A lysine on one of the target's helices sits at the center of this binding site, held between aromatic rings from the antibody's heavy chain and a glutamate from its light chain. The target is a NIF system FeS cluster assembly NifU C-terminal domain-containing protein from Gemella, and the binder is an antibody Fv. All structures and binding effects described here are computed; none is measured.

Target sequence: MNKEYYETVDKIKFELEKIRPKLIKDGGNIEFINFKNGILKIRFLGECAHCELSHITLKYAIEKTIVEKIPEVNKVIEVKMSVV

Starting design: VH: EVQLLESGGGLVQPGGSLRLSCAASGFTFSSYSMSWVRQAPGKGLEWVSSISSSGGTTYYADSVKGRFTISRDNSKNTLYLQMNSLRAEDTAVYYCARESRFRFDFDYYLDVWGQGTTVTVSS VL: QAVLTQPASLSASPGASASLTCTLRSGIDVGRYDIYWYQQKPGSPPQYLLRYYSDSAKQQGSGVPSRFSGSKDASANAGILLISGLQSEDEADYYCMIEDGTKFVFGGGTKLTVL

Structure prediction before any mutation:
């Protein structure tokens, strides 16, 4: 709604685009879902033989990077695919 | 203890080929992306190429695209640069460099460098 | 037009400070990039010094003295390496670098002379 929100989302998306090639190197990808109340939601995409461990490690690294650069983000949550 | 040792440099005529090697020791080579960076005599640093930890993804500077091929053999802890169709402007010291790991943050810099191997392209 | 521009040389006195600039090409916003810095002494490979994005997102390289620090000048679209308390061993070539996740781009380098 307000200018600060859109500026924050723009910064988030710019950072995700810098991260994306680093994930593509390992056969993965990333999707912005939303940002609300200091919480960024993302989804990991692509083929991964060891997805659970890789996703935990990657989510933590993404959270550290995003929170350091964009103070408006307090937490990053991975939205996973539906079970079955 | 972390070491990178380049080899395979030498004198070659324009249009010729060379294959550079970089032997890695003191770390888990298969866990790191790697780069080649060159420096022409009296000039600055120029990134040449990078390769992912698995070897599945490669990137090249426009100046070498189509002529150079980066590869790795994780079973031998060795990085390679195949250089074809060499030109005088490829004359440089070639450094092997280890990229920082993004697993802890998404910093993307060259944290360990070899001593370099000299390539001279001249008639 | 070069992506990163550094002055070719800079001189400063022992004990003084040196401010090394790294200006990004028009159209590339310094506020959006980590600025990485490397030191190279004659006959040696480069060594990583530090990166600076903001005061809350920066990193000092292992063993790099705290008298080396990074900053940015947004009005000049430039990254800055500040070296305070200059010592004779700080005489070296200094390179800035940016990355976009696929490639690295180096500046042309600045030769720092300590006189």
């Amino acid at each position: 709604m307000n200018k600060e929100y859109y500026e924050t989302v723009d910064k988030i998306k710019f950072e995700l685009e810098k991260i994306r090639p680093k994930l593509i190197k390992d056969g993965g990808n990333i999707e912005f879902i939303n940002f609300k109340n200091g919480i960024l939601k993302i989804r990991f995409l692509g083929e991964c033989a060891h997805c659970e461990l890789s996703h935990i490690t990657l989510k933590y690294a993404i959270e550290k990077t995003i929170v350091e650069k964009i103070p408006e983000v307090n937490k990053v949550i991975e939205v996973k695919m539906s079970v079955v | 203890e972390v070491q990178l040792l380049e080899s395979g440099g030498g004198l070659v005529q324009p249009g010729g080929s060379l294959r550079l090697s970089c032997a890695a020791s003191g770390f888990t080579f298969s866990s790191y992306s790697m780069s080649w960076v060159r420096q022409a005599p009296g000039k600055g640093l120029e990134w040449v190429s990078s390769i992912s930890s698995s070897g599945g993804t490669t990137y090249y500077a426009d100046s070498v695209k189509g002529r150079f091929t980066i590869s790795r053999d994780n079973s031998k802890n060795t990085l390679y640069l195949q250089m074809n169709s060499l030109r005088a402007e490829d004359t440089a010291v070639y450094y092997c460099a280890r990229e920082s790991r993004f697993r802890f943050d998404f910093d993307y810099y060259l944290d360990v460098w070899g001593q370099g191997t000299t390539v001279t392209v001249s008639s | 037009q070069a992506v990163l521009t550094q002055p070719a040389s800079l001189s400063a006195s022992p004990g003084a400070s040196a401010s090394l600039t790294c200006t990004l090409r028009s159209g590339i916003d310094v506020g959006r990039y980590d600025i990485y810095w490397y030191q190279q002494k004659p006959g040696s490979p480069p060594q990583y010094l530090l990166r600076y994005y903001s005061d809350s997102a920066k990193q000092q390289g292992s063993g790099v003295p705290s008298r080396f620090s990074g900053s940015k000048d947004a009005s000049a679209n430039a990254g800055i390496l500040l070296i305070s308390g200059l010592q004779s061993e700080d005489e070296a070539d200094y390179y800035c670098m940016i990355e976009d996740g696929t490639k690295f781009v180096f500046g042309g380098g600045t030769k720092l002379t300590v006189l």

Antibody residues carry the prefix H: or L:, and target residues have none. Numbering is sequential along each chain rather than following an antibody scheme.

The central lysine, Lys22, lies against H:Phe106 and H:Tyr108 and forms a salt bridge with L:Glu99. H:Phe106 also reaches a hydrophobic patch that includes Ile19, Leu23, Ala61 and Ile62. Each mutant is built on and compared with the baseline, the best design so far, which is initially the starting design.

## Mutant 1

The predicted interaction between the target and the H:Leu110Phe variant is essentially unaffected. Neither side chain makes lasting contact with the target from this CDR-H3 position. Nearby, H:Phe102 loses touch with Leu58 and H:Phe106 no longer rests against Thr65, at no evident cost. The mutation is not kept.

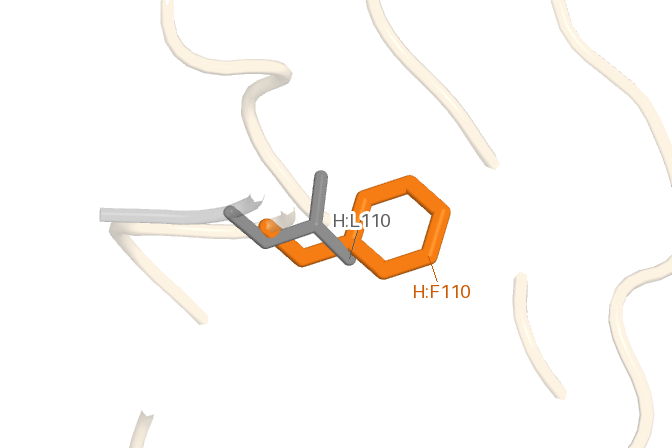
H:Leu110Phe is shown with the old side chain gray and the new one orange; target residues, blue in the close-ups, are too distant to appear here. These views use one predicted model apiece and draw its polar contacts as dashes; the text counts only contacts that most of the models share.

## Mutant 2

The computed affinity of the H:Asp105Gly variant comes out ahead, making it the new baseline. The CDR-H3 aspartate forms a salt bridge with Lys64, whereas glycine only grazes Ala61 and Thr65. The packing of H:Phe106 against Thr65 and the hydrogen bond from H:Tyr108 to Lys25 also disappear, so the contacts do not explain the gain. Glycine may ease the loop conformation beside H:Phe106, or avoid the cost of stripping water from a carboxylate.

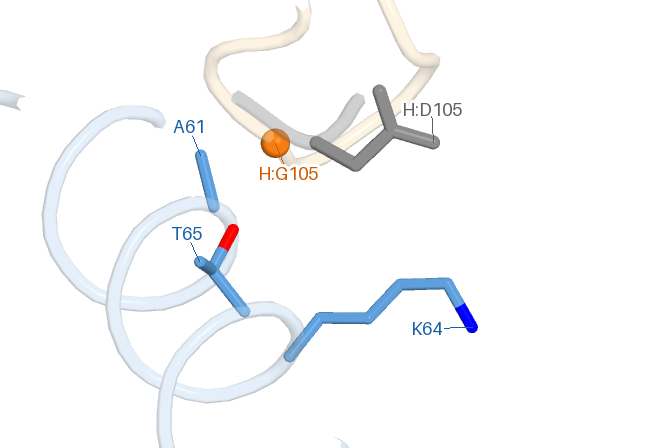
H:Asp105Gly is shown with target residues Ala61, Lys64 and Thr65.

## Mutant 3

With H:Gly105Val + H:Tyr108Lys + L:Ser56Arg in place, the binder is predicted to underperform the baseline. The valine leans on Lys64. H:Lys108 retains the tyrosine's contact with Lys22 but brings a positive charge close to Lys25. In CDR-L2, arginine replaces the serine's hydrogen bond to the Glu68 backbone with one to the Val67 backbone, and touches Pro71. Charge repulsion is a plausible cause, but the three effects cannot be separated.

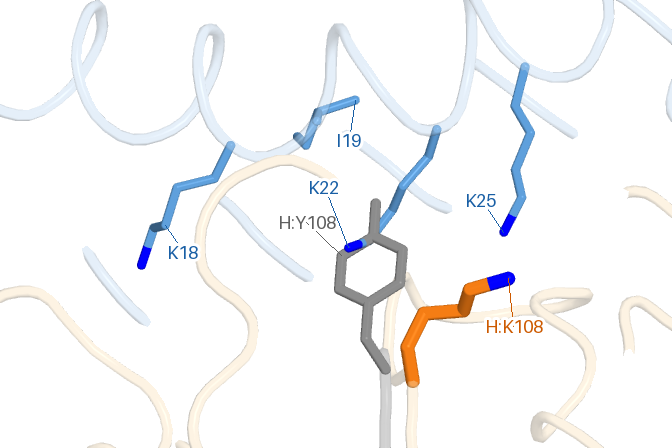
H:Tyr108Lys is shown with target residues Lys18, Ile19, Lys22 and Lys25.

## Mutant 4

The modelled interaction with the target suffers in the L:Ala57Phe variant. In the baseline, this CDR-L2 alanine touches only Glu68. The ring spreads across Thr65, Glu68 and Lys69, and H:Phe102 gains contact with Lys22. Despite the wider contact, a bulky hydrophobic group may fit poorly against this polar stretch of helix.

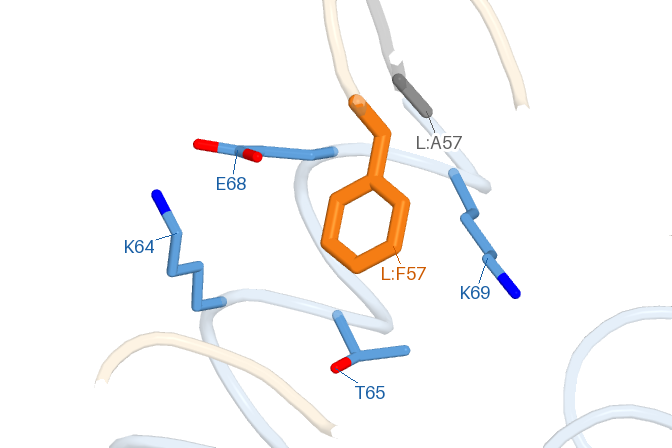
L:Ala57Phe is shown with target residues Lys64, Thr65, Glu68 and Lys69.

## Mutant 5

The predicted affinity of the L:Ala57Asn variant falls far behind the baseline. Asparagine stays against Glu68 and adds a hydrogen bond to it, but neighboring L:Ser56 loses its bond to the Glu68 backbone, and H:Phe106 parts from Leu23. Accommodating the amide may disturb how the antibody sits on the target.

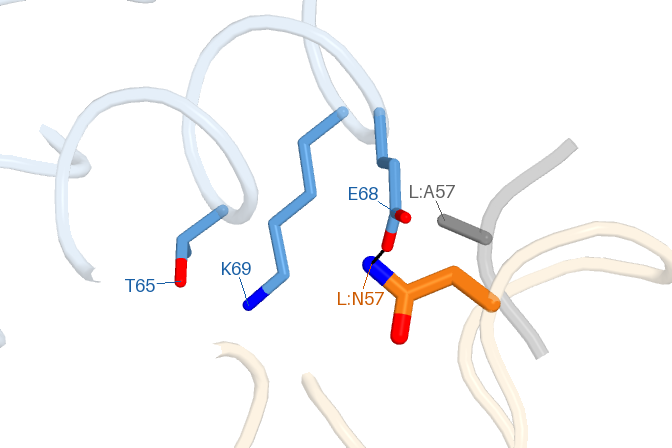
L:Ala57Asn is shown with target residues Thr65, Glu68 and Lys69.

## Mutant 6

Carrying H:Ser52Lys, the binder is expected to bind less well than the baseline. The CDR-H2 serine rests against Lys25. Lysine instead forms a salt bridge with Asp26, hydrogen-bonds to the Lys22 backbone and touches Glu52, and the antibody shifts on the target. H:Ser53 gains hydrogen bonding to Glu52 and H:Thr57 to Asp26, while H:Phe106 loses Leu23. The new polar contacts apparently do not compensate for leaving the original pose.

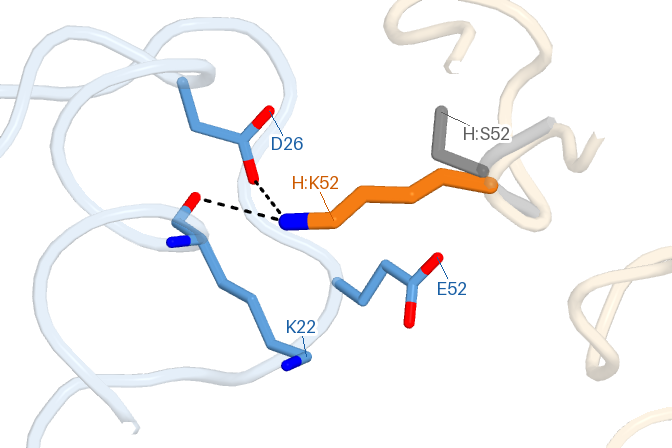
H:Ser52Lys is shown with target residues Lys22, Asp26 and Glu52, the old binder superimposed on the new pose.

## Mutant 7

The computed interaction between the target and the L:Ala57Leu variant suffers severely. Leucine extends the alanine's contact with Glu68 to Lys69, but the L:Ser56 hydrogen bond and the contact between H:Phe106 and Leu23 are again lost. That similarly sized polar and nonpolar residues fare alike suggests a problem of size or shape.

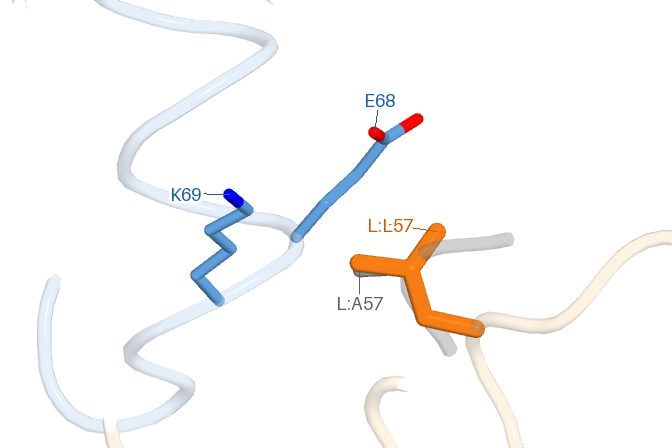
L:Ala57Leu is shown with target residues Glu68 and Lys69.

## Mutant 8

Set against the baseline, the L:Arg32Tyr variant comes out behind in predicted affinity. This CDR-L1 position keeps its contact with Phe14 and its backbone hydrogen bond to Lys18, but trades a salt bridge with Asp10 for contact with Lys11. Losing that charge pair is the likely cost, even though H:Asp107 gains a salt bridge with Lys69.

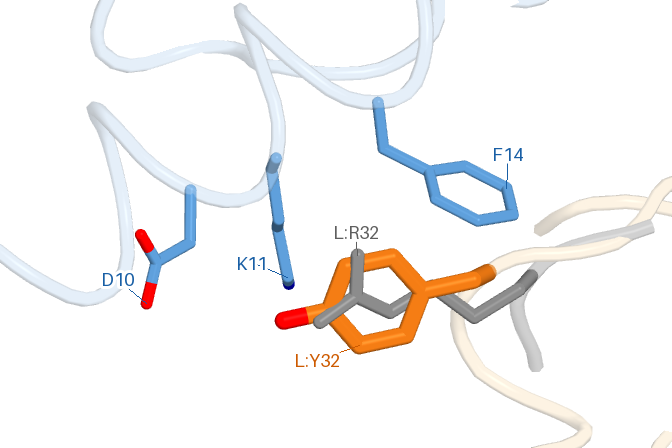
L:Arg32Tyr is shown with target residues Asp10, Lys11 and Phe14.

## Mutant 9

With L:Tyr33Trp in place, the binder is predicted to outbind the baseline, and the mutation is carried forward alongside H:Asp105Gly. The CDR-L1 tyrosine contacts Phe14 alone, while tryptophan spans Phe14 and Lys18. The larger indole probably covers more of the nonpolar surface offered by the phenyl ring and the lysine's methylene groups. The hydrogen bond from H:Tyr108 to Lys25 also returns.

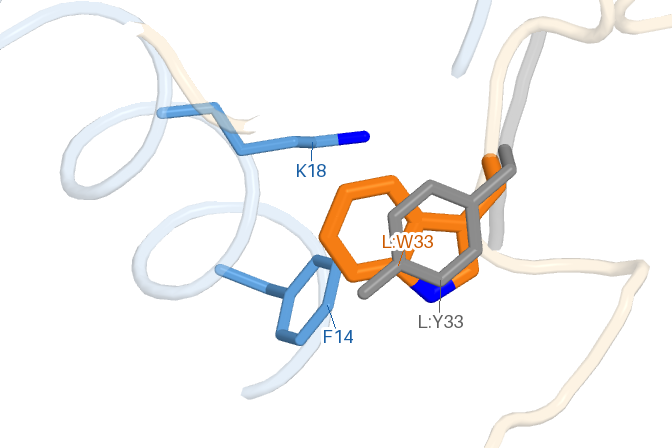
L:Tyr33Trp is shown with target residues Phe14 and Lys18.

## Mutant 10

The modelled interaction suffers greatly with L:Ala57Lys. Alanine touches both Glu68 and Lys69 in the current baseline; lysine does too, but places its positive charge near Lys69 without forming a salt bridge to Glu68. H:Tyr108 also loses its bond to Lys25. Repulsion may add to the difficulty of fitting a longer side chain here.

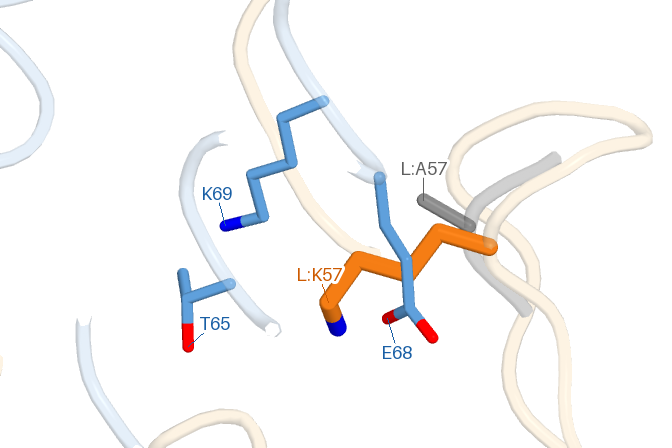
L:Ala57Lys is shown with target residues Thr65, Glu68 and Lys69.

## Mutant 11

The computed affinity of the H:Phe102Arg variant comes out about even with the baseline, which stays unchanged. This CDR-H3 position gives up contact with Leu53 and brings a like charge near Lys64. H:Phe106 loses Leu58, and H:Tyr108 its bond to Lys25. These changes look unfavorable, so the contacts do not readily explain the tolerance.

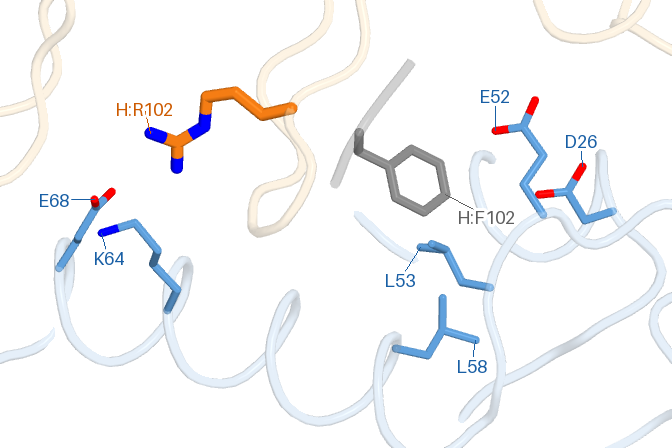
H:Phe102Arg is shown with nearby target residues, including Leu53, Leu58 and Lys64.

## Mutant 12

With L:Arg32Phe, the binder is predicted to fall short of the baseline. Like tyrosine, phenylalanine lies against Lys11 and Phe14 and preserves the backbone bond to Lys18, but cannot pair with Asp10. The H:Tyr108 bond to Lys25 is lost too. The two aromatic replacements together suggest that the arginine's charge matters.

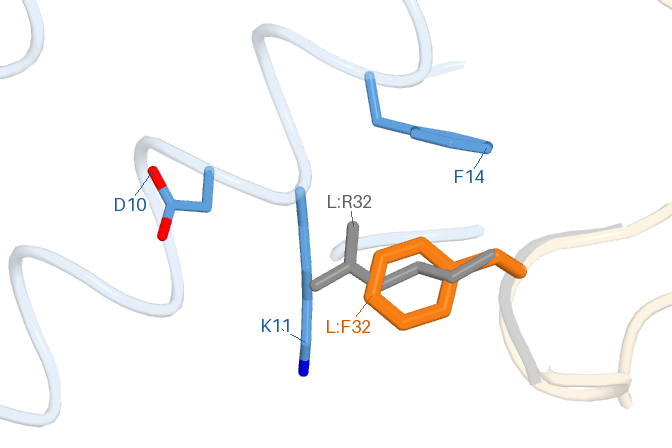
L:Arg32Phe is shown with target residues Asp10, Lys11 and Phe14.

## Mutant 13

The predicted interaction is largely unaffected by H:Ser54Val, which is not retained. The CDR-H2 serine has no persistent partner on the target, whereas valine reaches His50; meanwhile H:Phe106 loses Leu58. The new peripheral contact may be worth little, or the two changes may cancel.

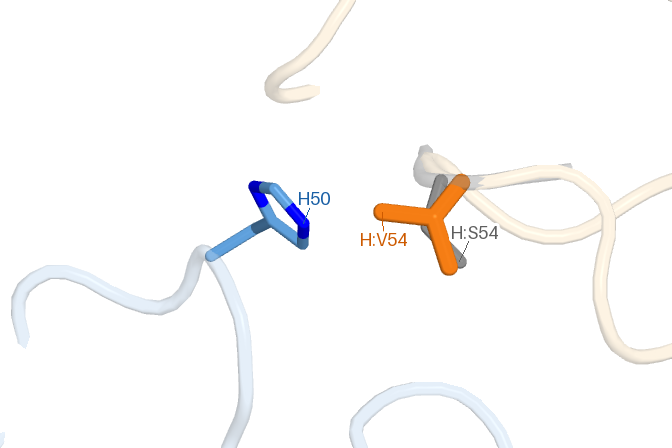
H:Ser54Val is shown with target residue His50.

## Mutant 14

The modelled affinity of the L:Ala57Asp variant comes out far behind the baseline. Where alanine simply touches Glu68 and Lys69, aspartate forms a salt bridge with the lysine but sits close to the glutamate's negative charge. L:Arg51 now approaches the like-charged Lys69, L:Ser56 loses its hydrogen bond, and H:Thr57 leaves Lys25. With opposite charges side by side on the target, this spot seems to suit neither an acid nor a base.

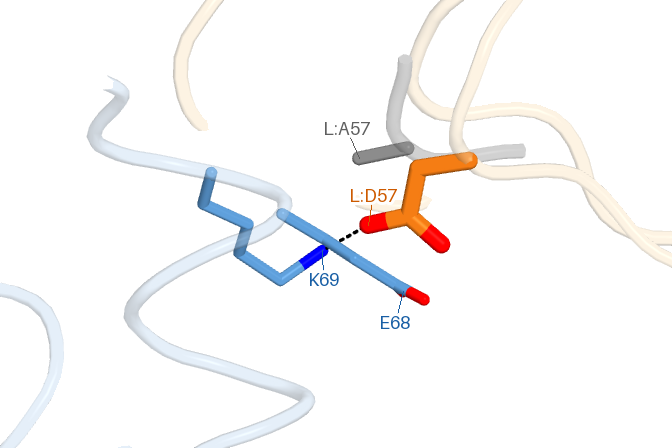
L:Ala57Asp is shown with target residues Glu68 and Lys69.

## Mutant 15

With H:Arg101Gly in place, the binder is expected to roughly match the baseline, so arginine stays. The CDR-H3 arginine lies against Glu52 in a salt bridge, while glycine makes no lasting contact. H:Phe104 also parts from Lys64, and H:Tyr108 loses its bond to Lys25. The bridge may contribute little overall, as is common where water competes for both charges.

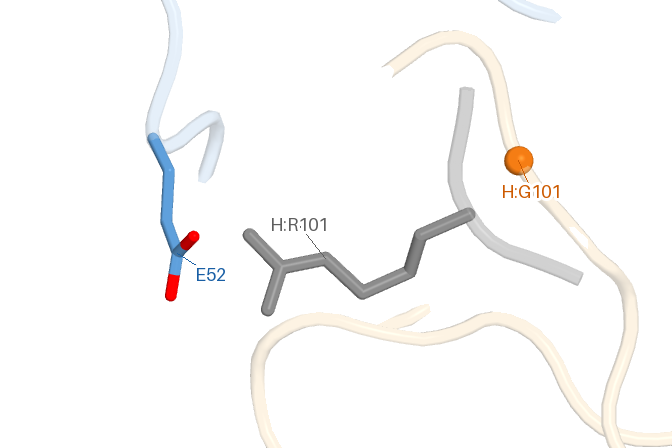
H:Arg101Gly is shown with target residue Glu52.

## Mutant 16

The computed interaction between the target and the H:Phe102Glu variant is about the same, and the baseline stands. Glutamate loses the ring's contact with Leu53 and finds no stable partner, while L:Arg32 gains contact with Lys11. Tolerance of either charge suggests that the phenylalanine contributes little.

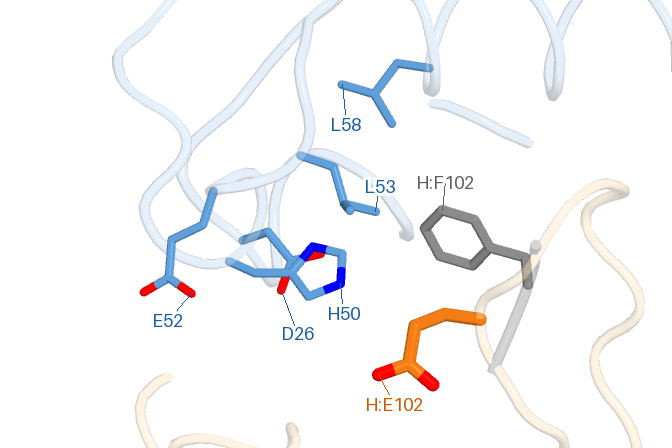
H:Phe102Glu is shown with nearby target residues, including Glu52, Leu53 and Leu58.

## Mutant 17

In predicted affinity, the H:Ser31Gly variant comes out level with the baseline and is not adopted. The CDR-H1 serine only brushes Glu52, so little is removed when glycine loses that contact. H:Arg103 gains a salt bridge with Glu52 without evident benefit.

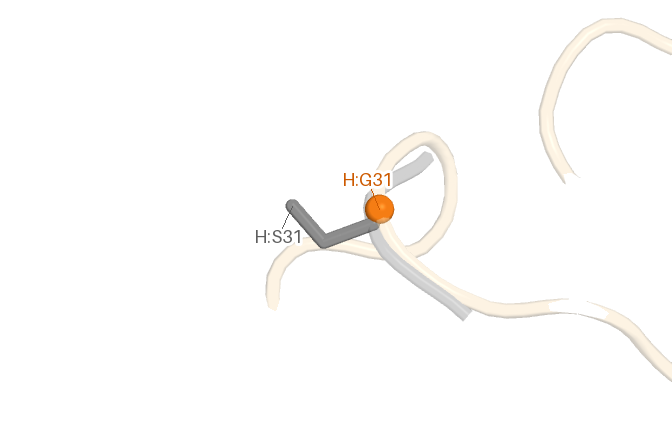
H:Ser31Gly is shown with no target residue near enough to be drawn.

## Mutant 18

With H:Thr57Trp + H:Tyr108Leu + L:Ala57Ser in place, the binder is predicted to outbind the baseline, and all three mutations are kept. In CDR-H2, the threonine's contact with Lys25 gives way to a tryptophan that lies against Ile24 and hydrogen-bonds to its backbone. H:Leu108 stays against Lys22 but cannot make the tyrosine's bond to Lys25, which instead bonds to the L:Gly101 backbone. L:Ser57 keeps contact with Glu68 but not Lys69, and H:Phe106 loses its backbone bond to Thr65. The indole's combination of packing and hydrogen bonding could help, but no variant isolates any of these mutations.

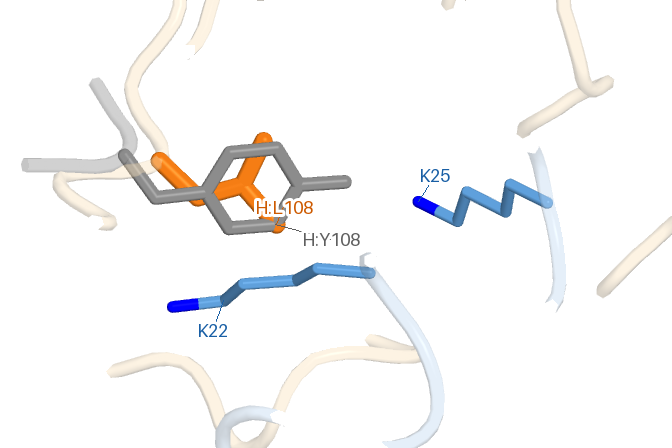
H:Tyr108Leu is shown with target residues Lys22 and Lys25.

## Final design

Mutant 18 is the best design overall and is predicted to bind far better than the starting design. It carries H:Thr57Trp + H:Asp105Gly + H:Tyr108Leu + L:Tyr33Trp + L:Ala57Ser.

Final sequence: VH: EVQLLESGGGLVQPGGSLRLSCAASGFTFSSYSMSWVRQAPGKGLEWVSSISSSGGWTYYADSVKGRFTISRDNSKNTLYLQMNSLRAEDTAVYYCARESRFRFGFDLYLDVWGQGTTVTVSS VL: QAVLTQPASLSASPGASASLTCTLRSGIDVGRWDIYWYQQKPGSPPQYLLRYYSDSSKQQGSGVPSRFSGSKDASANAGILLISGLQSEDEADYYCMIEDGTKFVFGGGTKLTVL

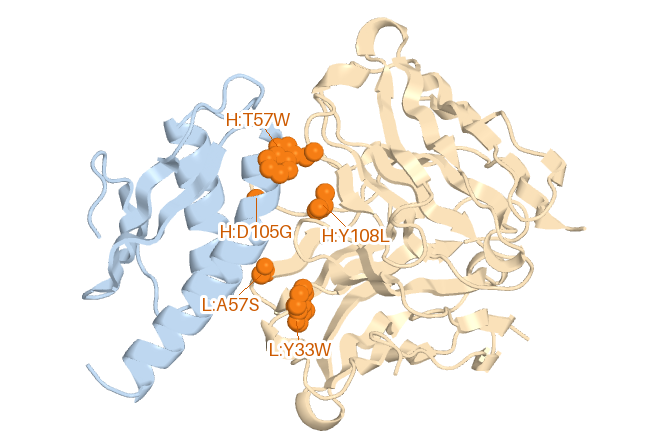
The final complex is shown with the target pale blue, the binder pale orange and the side chains that differ from the start as orange spheres.

## What the target wants from a binder

The predictions favor a hydrophobic center surrounded by partners for the target's lysines. H:Phe106 nestles among Ile19, Lys22, Leu23, Leu58, Ala61 and Ile62, while L:Glu99, H:Glu99 and L:Asp34 pair with Lys22, Lys25 and Lys69, respectively. These antibody residues are never mutated, so their importance is inferred from the modelled structures alone.

Among the tested positions, the predictions favor arginine at L:32 to reach Asp10, tryptophan at L:33 to cover Phe14 and Lys18, and glycine over aspartate at H:105. Small residues are preferred at H:52, where serine outperforms lysine, and especially at L:57, where every single replacement of alanine lowers predicted binding. Serine at L:57, tryptophan at H:57 and leucine at H:108 are supported only as a group. H:31, H:54, H:101, H:102 and H:110 tolerate the replacements tried without gaining from them.

The predictions argue against bulk or charge at L:57, aromatic residues in place of L:Arg32 and, less certainly, a positive charge at H:108 beside Lys25. They also favor preserving the existing fit over simply adding contacts: a new hydrogen bond or salt bridge brings no predicted gain when H:Phe106 comes away from Leu23 or L:Ser56 from the Glu68 backbone.